The target was small ribosomal subunit protein eS4 from Methanosphaera stadtmanae.

Target sequence: MANMGSRKHLKRFKAPKMWPIHKKEEVWTTKTSAGPHALEESIPLVMVLRDILGLAANSREAKIILNNSDVLVDGIPRKNHRFPVGFMDVISIPKINKTFRVLQDYKGRLVLKEIEEKDSTFKLVKILGKTTIKGGKTQLNLEGGRNIIADDDYKTGDVLLLNIPEQKISDSIKFEEGALGLITGGKHISEVGKIDEIKITQSSKSNTVLMETEEGSFLTLARYVFVVGQDKPVISLVGDN

Starting binder sequence: MFFLIFDPEEMTDEDFLIEDLLQYIDVYIFNELSEDPDEGIRKYYKEKIFEATDALIEYLESQ

A model of the two together, with the target as the first chain:
């Protein structure tokens, strides 16, 4: 079966029964290759079932499978065959006893890494920002569109371990020198290395990180670094046995 | 890029056939326009485009 990897996603509108041909600028498309958008890009669940896993011959069969609640995304049954599946999502199909985590390959394409059921109870999610809400509480704005009210002890760039489906924080991995980072954008997508030095600039969005790997050192933008552990990754990565 | 929006809960058999074909075309074109087209993706989606076209035409002719 061909591996789809990441590709552009189209924004969808409920159309009347006519067939409009939209100009390119009227359609949202997202590249699935290298860059910050690769982390926020998704593929529809039907492509996972039909094209990547080969469990359905076509969209009709995929919709039937989904309507039976046979497929979980982050522990929740999803029936919408267009449901977006993105980086770090956990896909479980209990009837065949298979569980996967969505990761990126070296070209930035989304791939499914088979994982053990014991690893399906949590996911890693990067904190993209913080918002103060009513009562002085902190809302963490997480990658993948989640928002969680939590302590003010977390910082942008940290990665949370969230239990799923309940979406409760069980642990965190600080974005700091010495942490193990997975690269999610730029030239070094999918590489894993140790954060050697974080260079703070006057604008935090321009912060850079010196990464050290077995093959050498490189600089990347801080926003391309997804911390996955301290001494070893807390999840199985592409290329792990 | 083309898109069609059908209500996922109200799709007809024709709508599913059209959505399959258009999605396969989209992936094929995206791969061909990339800097390093993947030969496996090219071959797979080319075959799927032909299969989906035949299925759609057969369905329409049976109506």
């Amino acid at each position: 079966m061909a591996n789809m990897g990441s590709r552009k996603h189209l924004k969808r509108f409920k159309a009347p029964k006519m067939w409009p041909i939209h100009k390119k600028e009227e359609v949202w498309t997202t590249k699935t290759s290298a860059g910050p958008h690769a982390l926020e890009e998704s593929i529809p669940l039907v492509m996972v079932l039909r094209d990547i896993l080969g469990l359905a011959a076509n969209s009709r069969e995929a919709k039937i499978i989904l309507n039976n609640s046979d497929v979980l995304v982050d522990g929740i049954p999803r029936k919408n065959h267009r449901f977006p599946v993105g980086f770090m999502d956990v896909i479980s199909i209990p009837k065949i006893n298979k569980t996967f985590r969505v990761l990126q390959d070296y070209k930035g394409r989304l791939v499914l890494k088979e994982i053990e059921e014991k690893d399906s109870t949590f996911k890693l999610v990067k904190i993209l920002g913080k918002t103060t809400i009513k009562g002085g509480k902190t809302q963490l704005n997480l990658e993948g569109g989640r928002n969680i009210i939590a302590d003010d002890d977390y910082k942008t760039g940290d990665v949370l371990l969230l239990n799923i489906p309940e979406q409760k924080i069980s642990d965190s991995i600080k974005f700091e020198e010495g942490a193990l980072g997975l690269i999610t954008g730029g030239k070094h997508i999918s590489e894993v290395g140790k954060i050697d030095e974080i260079k703070i600039t006057q604008s935090s969005k321009s912060n850079t990180v010196l990464m050290e790997t077995e093959e050498g050192s490189f600089l990347t933008l801080a926003r391309y670094v997804f911390v996955v552990g301290q001494d070893k990754p807390v999840i199985s990565l592409v290329g792990d046995n | 890029m083309f898109f069609l929006i059908f209500d996922p809960e109200e799709m007809t058999d024709e709508d599913f056939l059209i959505e399959d074909l258009l999605q396969y075309i989209d992936v094929y074109i995206f791969n061909e326009l990339s800097e390093d087209p993947d030969e496996g993706i090219r071959k797979y989606y080319k075959e799927k485009i032909f299969e989906a076209t035949d299925a759609l035409i057969e369905y329409l002719e049976s109506q």

All structures and changes in binding described here were predicted by a computational model, and none was measured.

## Round 1: D7Q

The substitution D7Q made the starting binder less likely to bind, by the model. Binder loop residue Asp7 had no consistent partner, whereas Gln7 formed a backbone hydrogen bond with target Glu25. However, the binder moved, gaining contacts near the target's N-terminus but losing the salt bridge from its Glu9 to target Lys63 and the backbone hydrogen bond from its Phe6 to target Arg82. Those losses may have outweighed the gains, and the starting design remained the incumbent.

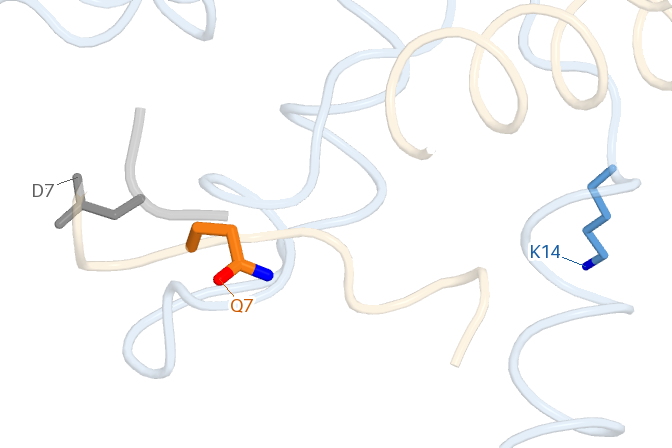
D7Q is shown with target Lys14, with the old side chain gray, the new one orange and the target residue blue. In every panel, a dashed line is a polar contact in that particular model; the text goes by what most predictions agree on, which may be fewer bonds.

## Round 2: V27P

With V27P, the model judged binding far less likely. Val27, in the binder's first helix, had rested against target Met47, and the proline variant could not be placed reliably on the target. Proline lacks the amide hydrogen needed for helical hydrogen bonding, so it probably disrupted the helix. Valine was retained.

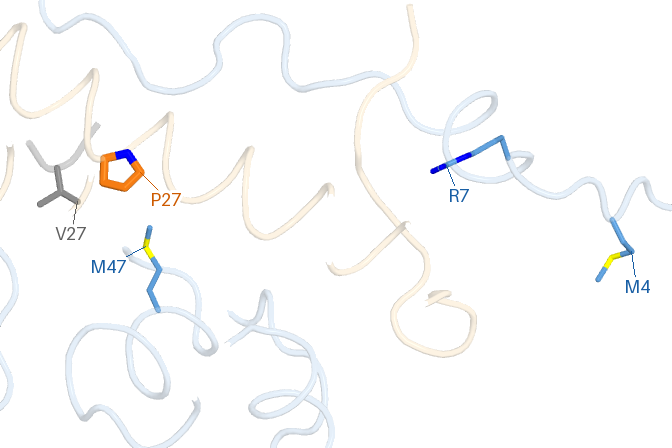
V27P is shown with target Met4, Arg7 and Met47.

## Round 3: I5D/E9D

The I5D/E9D variant was slightly more likely to bind, by the model, and became the incumbent. In the binder's opening loop, Ile5 had lain against target Phe13, while Asp5 found no lasting partner. Binder Asp9, though shorter than glutamate, preserved the salt bridge to target Lys63. The binder also resettled, bringing its Met1 against target Pro44 and Met47 and its Phe3 against the same proline. This nonpolar packing may have helped, but neither substitution was tested alone.

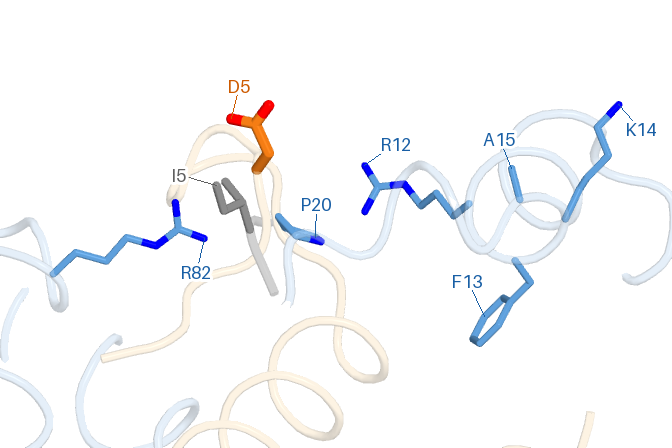
I5D is shown with target residues including Arg12, Phe13 and Arg82.

## Round 4: F3I/Y45K

Predicted binding became far less likely with F3I/Y45K, and the pair was dropped. Binder Phe3 had packed against target Pro44 and Arg82, while Tyr45, in the binder's second helix, had touched and hydrogen-bonded to target Asp51. Lysine might in principle have paired with that aspartate, but no dependable arrangement of the complex emerged. Either substitution, or both, could have been responsible.

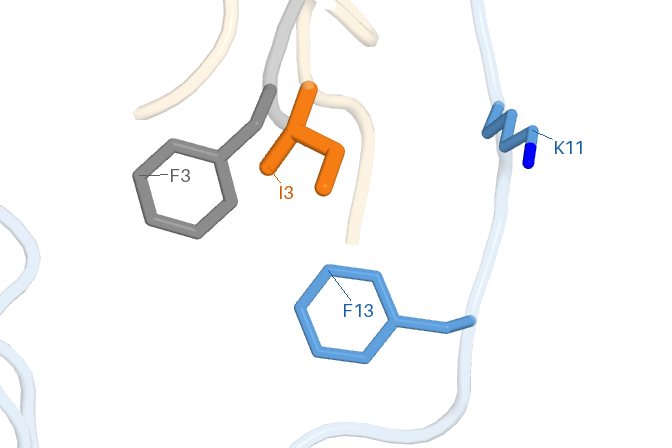
F3I is shown with target Lys11 and Phe13, with the old binder overlaid on the new pose.

## Round 5: F6W/V27L

The model rated F6W/V27L less likely to bind than the incumbent, which stayed in place. Binder Trp6 kept the backbone hydrogen bond to target Arg82 and added packing against target Arg7. Binder Leu27 met target Trp19, whereas Val27 had only grazed target Met47. The larger side chains thus found partners, but the binder's Met1 and Phe3 left the target's Pro44 patch, a possible cost that could not be assigned to either substitution.

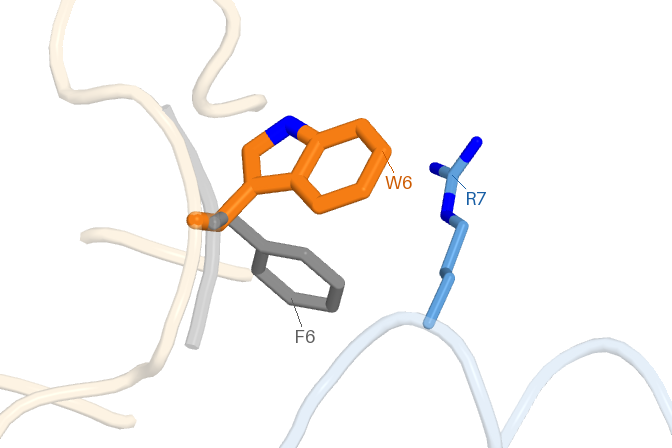
F6W is shown beside target Arg7, with the old binder overlaid on the new pose.

## Round 6: E14L

E14L left the predicted likelihood of binding about the same. Glu14, in the binder's first helix, had made no persistent contact, and leucine packed against target His9. In the altered pose, binder Phe2 reached target Trp28 and binder Asp5 formed a salt bridge with target Lys24. These additional contacts brought no clear advantage, and the substitution was not kept.

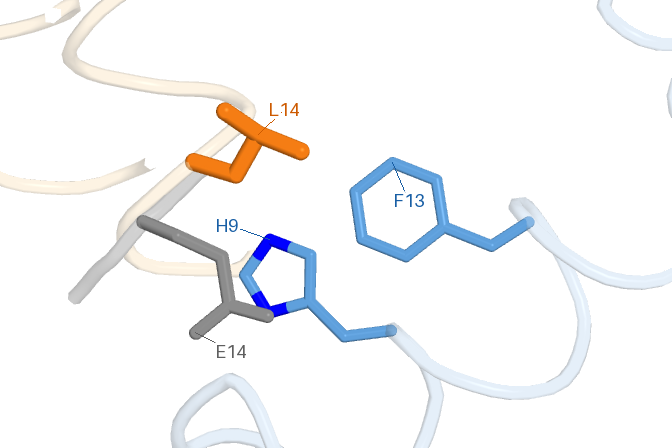
E14L is shown with target His9 and Phe13.

## Round 7: M11F

A binder carrying M11F was less likely to bind, according to the model. Like the methionine it replaced, binder loop residue Phe11 only brushed target His81 and Arg82. Meanwhile the binder shifted, separating its Phe6 and Pro8 from target Arg82 and its Met1 from target Pro44. The rigid ring may have disturbed the loop without adding useful packing of its own, and Met11 stayed.

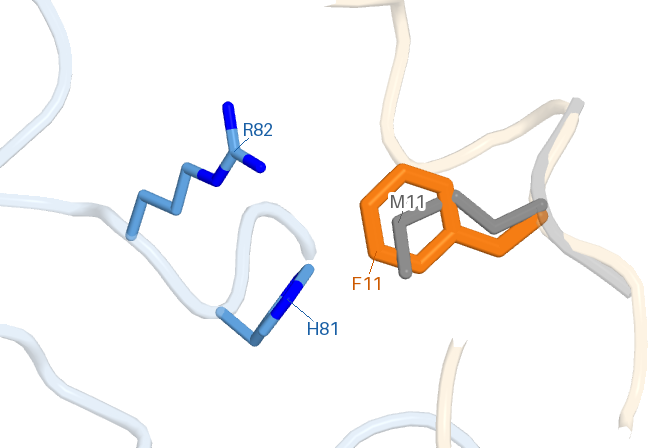
M11F is shown with target His81 and Arg82, with the old binder superimposed on the new pose.

## Round 8: P8E

By the model, P8E made binding neither more nor less likely to any clear degree. Binder Pro8 had sat against target His81 and Arg82. Glutamate at this loop position instead hydrogen-bonded to target His81, touched target Asn80 and formed a salt bridge with target Lys63. Binder Asp9 lost its own bridge to that lysine, suggesting that one acid had simply replaced another. The incumbent was unchanged.

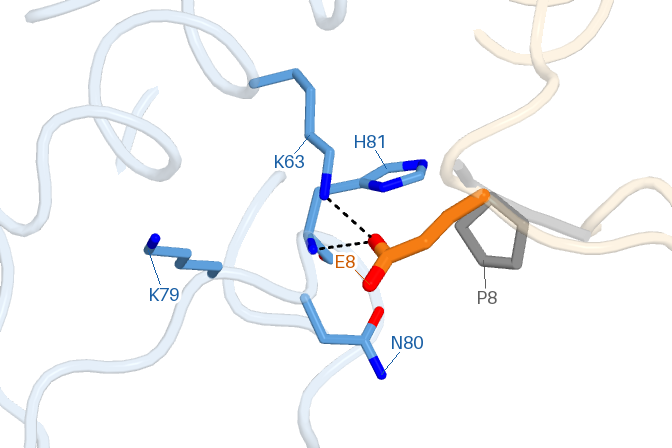
P8E is shown with target Lys63, Asn80 and His81, with the old binder overlaid on the new pose.

## Round 9: Q63I

The Q63I variant was about as likely to bind as the incumbent in the model, and was set aside. Neither glutamine nor isoleucine at the binder's C-terminus engaged the target consistently, which probably explained the tolerance. Contacts appeared elsewhere, including binder Phe2 against target Pro20, without evident benefit.

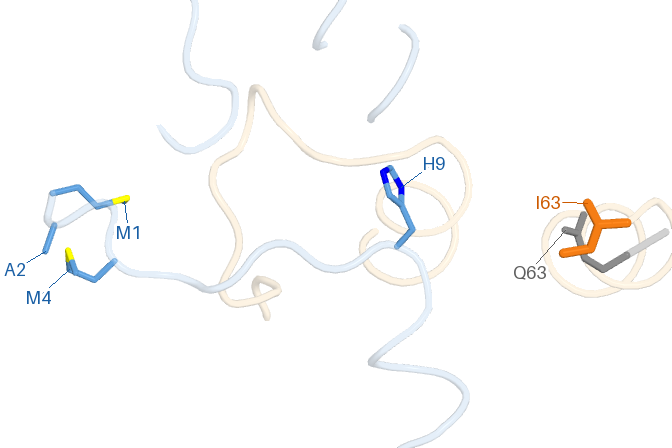
Q63I is shown with target Met1, Ala2, Met4 and His9.

## Round 10: E10R/M11E

Together, E10R/M11E made the design far less likely to bind, by the model. In the binder's loop, Glu10 had lacked a regular partner, and Arg10 only skimmed target Arg82. Binder Glu11 traded methionine's faint contact with target His81 and Arg82 for a salt bridge to target Lys63. Despite that bridge, binder Met1 and Phe3 left the target's Pro44 patch. Lost packing or an added positive charge near a basic surface may have hurt, but the two substitutions were not separated, and neither was kept.

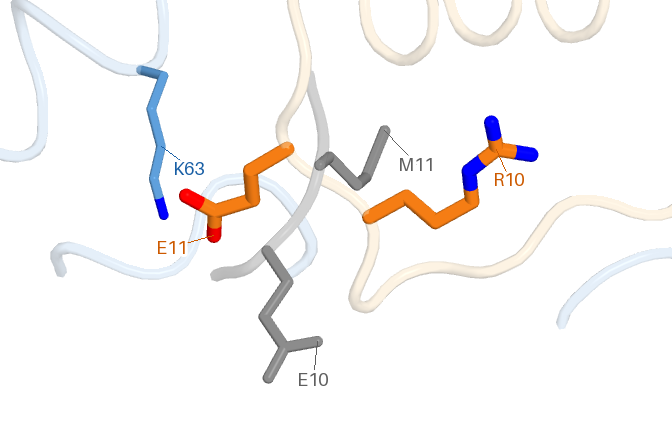
E10R/M11E is shown with target Lys63, with the old binder superimposed on the new pose.

## Round 11: Y45V

With Y45V, the model judged binding more likely, and this variant became the incumbent. Binder Tyr45 had packed against and hydrogen-bonded to target Asp51, whereas Val45 made no sustained contact. As the pose adjusted, binder Tyr24 took over both interactions, and binder Glu14 paired with target Lys8, although binder Asp36 lost its bridge to target Lys107. The small, neutral valine may have made room for the first helix to engage the aspartate.

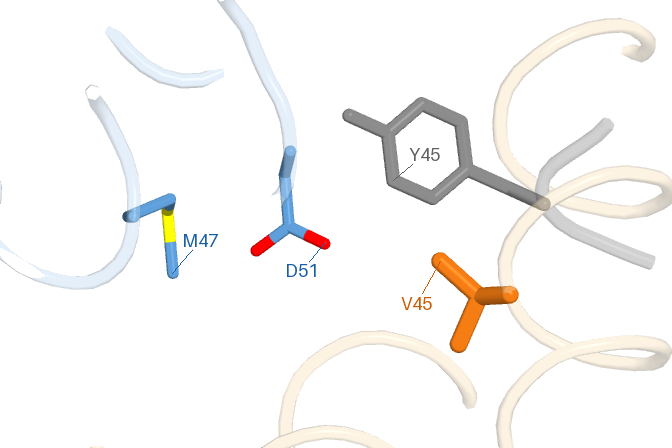
Y45V is shown with target Met47 and Asp51.

## Round 12: P8S/F16Y

P8S/F16Y lowered the modelled likelihood of binding and was not carried forward. Binder Ser8 hydrogen-bonded to target Lys63 in place of proline's packing against target His81 and Arg82. In the binder's first helix, Tyr16 still lay against target Ser59, Arg60 and Lys63, but lacked phenylalanine's backbone hydrogen bond to Ser59 and its contact with His81. Reduced packing around that histidine was a plausible cause, to which either substitution could have contributed.

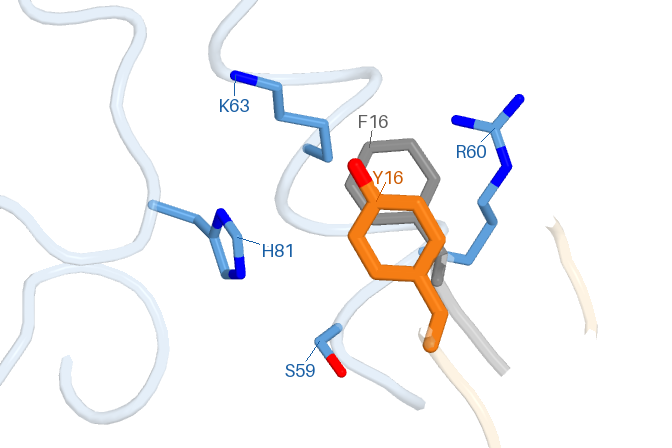
F16Y is shown with target Ser59, Arg60, Lys63 and His81.

## Round 13: F6K

The F6K variant was more likely to bind, by the model, and replaced the incumbent. Binder Lys6 gave up phenylalanine's packing against target Arg7 and Lys8 but kept the backbone hydrogen bond to target Arg82, which required no aromatic ring. The binder's first residues also lost backbone pairing with target Lys11 and Phe13 as the pose changed. The contacts alone did not explain the improvement.

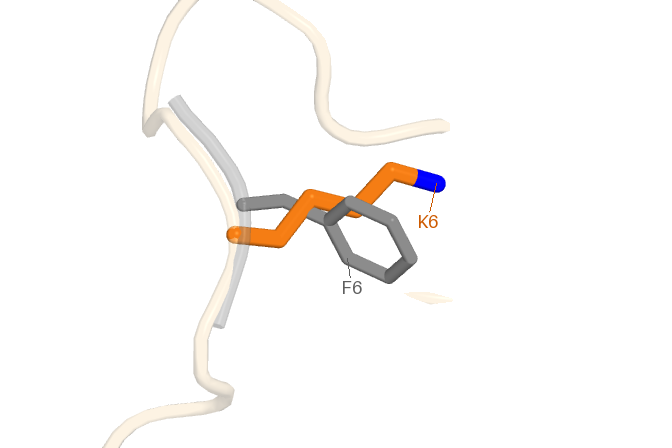
F6K is shown with the old binder overlaid on the new pose and no target residue close enough to draw.

## Round 14: Q23E

Binding became far less likely in the model after Q23E. Gln23, in the binder's first helix, had hydrogen-bonded to target Arg50, and Glu23 turned this into a salt bridge while the pose shifted. That arginine already had an acidic partner in binder Asp20, about one helical turn away. A second carboxylate may have caused repulsion, or cost more to strip of water than the bridge repaid. Glutamine was retained.

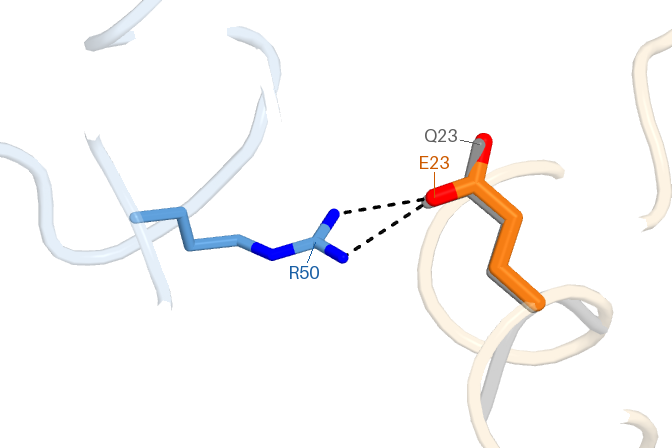
Q23E is shown beside target Arg50, with the old binder superimposed on the new pose.

## Round 15: E14L

Tried on the current incumbent, E14L again left the design about as likely to bind, by the model. This time neither side chain held a contact with the target. Binder Met1 gained backbone hydrogen bonds to target Thr30 and Lys31, while binder Asp26 approached the similarly charged target Glu25. These effects may have offset each other, and Glu14 stayed.

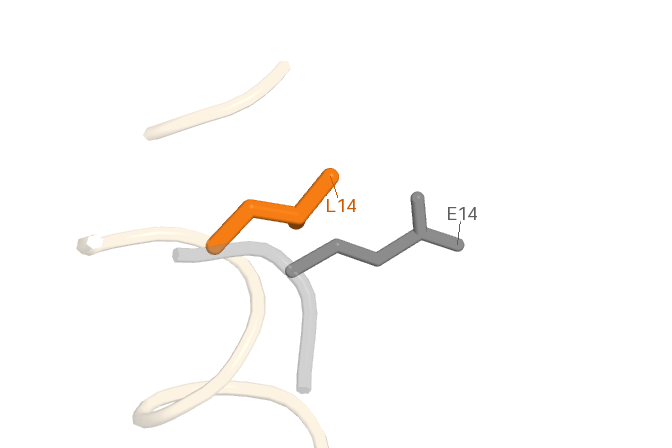
E14L is shown with no target residue near enough to draw.

## Round 16: M1H

The model found M1H less likely to bind, so the incumbent stood. The binder's N-terminal methionine had packed against target Pro44 and Met47. Histidine kept the proline contact, touched target Met1 and Ala38, and hydrogen-bonded to the backbone of target Ser42, but no longer reached Met47. A flexible, nonpolar side chain probably suited this patch better than a polar ring.

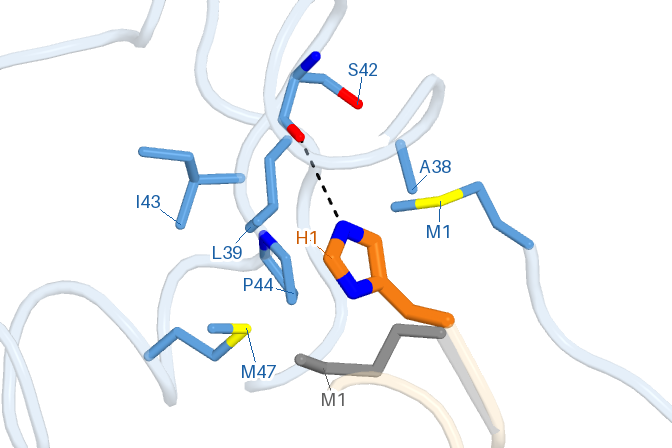
M1H is shown with target residues including Ala38, Ser42, Pro44 and Met47.

## The resulting design and the target's preferences

The best design was the incumbent from round 13, carrying I5D/F6K/E9D/Y45V. By the model it was far more likely to bind than the starting design, and its interface was predicted with confidence.

Final binder sequence: MFFLDKDPDEMTDEDFLIEDLLQYIDVYIFNELSEDPDEGIRKYVKEKIFEATDALIEYLESQ

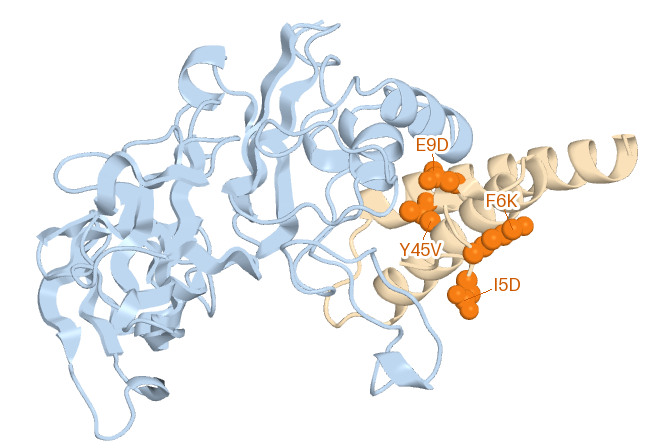
The final complex is shown with the target pale blue, the binder pale orange and the side chains that differ from the start as orange spheres.

The predictions favored a binder that met this largely basic surface with well-placed acids. Binder Asp9, Asp13, Glu19, Asp20 and Asp38 paired with target Lys63, Arg60, Arg82, Arg50 and Arg109, respectively. Neutral hydrogen-bonding groups completed the network: binder Gln23 and Tyr24 engaged target Arg50, and binder Tyr24 and Tyr44 engaged target Asp51, with valine preferred to tyrosine at binder position 45.

The favored packing came from nonpolar side chains. Binder Met1 and Phe3 covered the target patch formed by Pro44, Val46 and Met47, binder Phe16 lay against target Ser59, Arg60 and Lys63, and binder Ile29 met target Trp19. Binder Pro8 rested against target His81 and Arg82, although glutamate was tolerated in its place. Binder positions 4 and 6 held target Arg82 through the backbone, and lysine was preferred to phenylalanine at position 6.

On the binder, the predictions argued against proline at helical position 27, an acid at 23, phenylalanine at 11 and histidine at 1. F3I/Y45K, F6W/V27L, E10R/M11E and P8S/F16Y were disfavored as pairs, with the individual effects unresolved. A new contact, even a salt bridge, was no assurance of better predicted binding, particularly when the binder gave up existing interactions as it formed.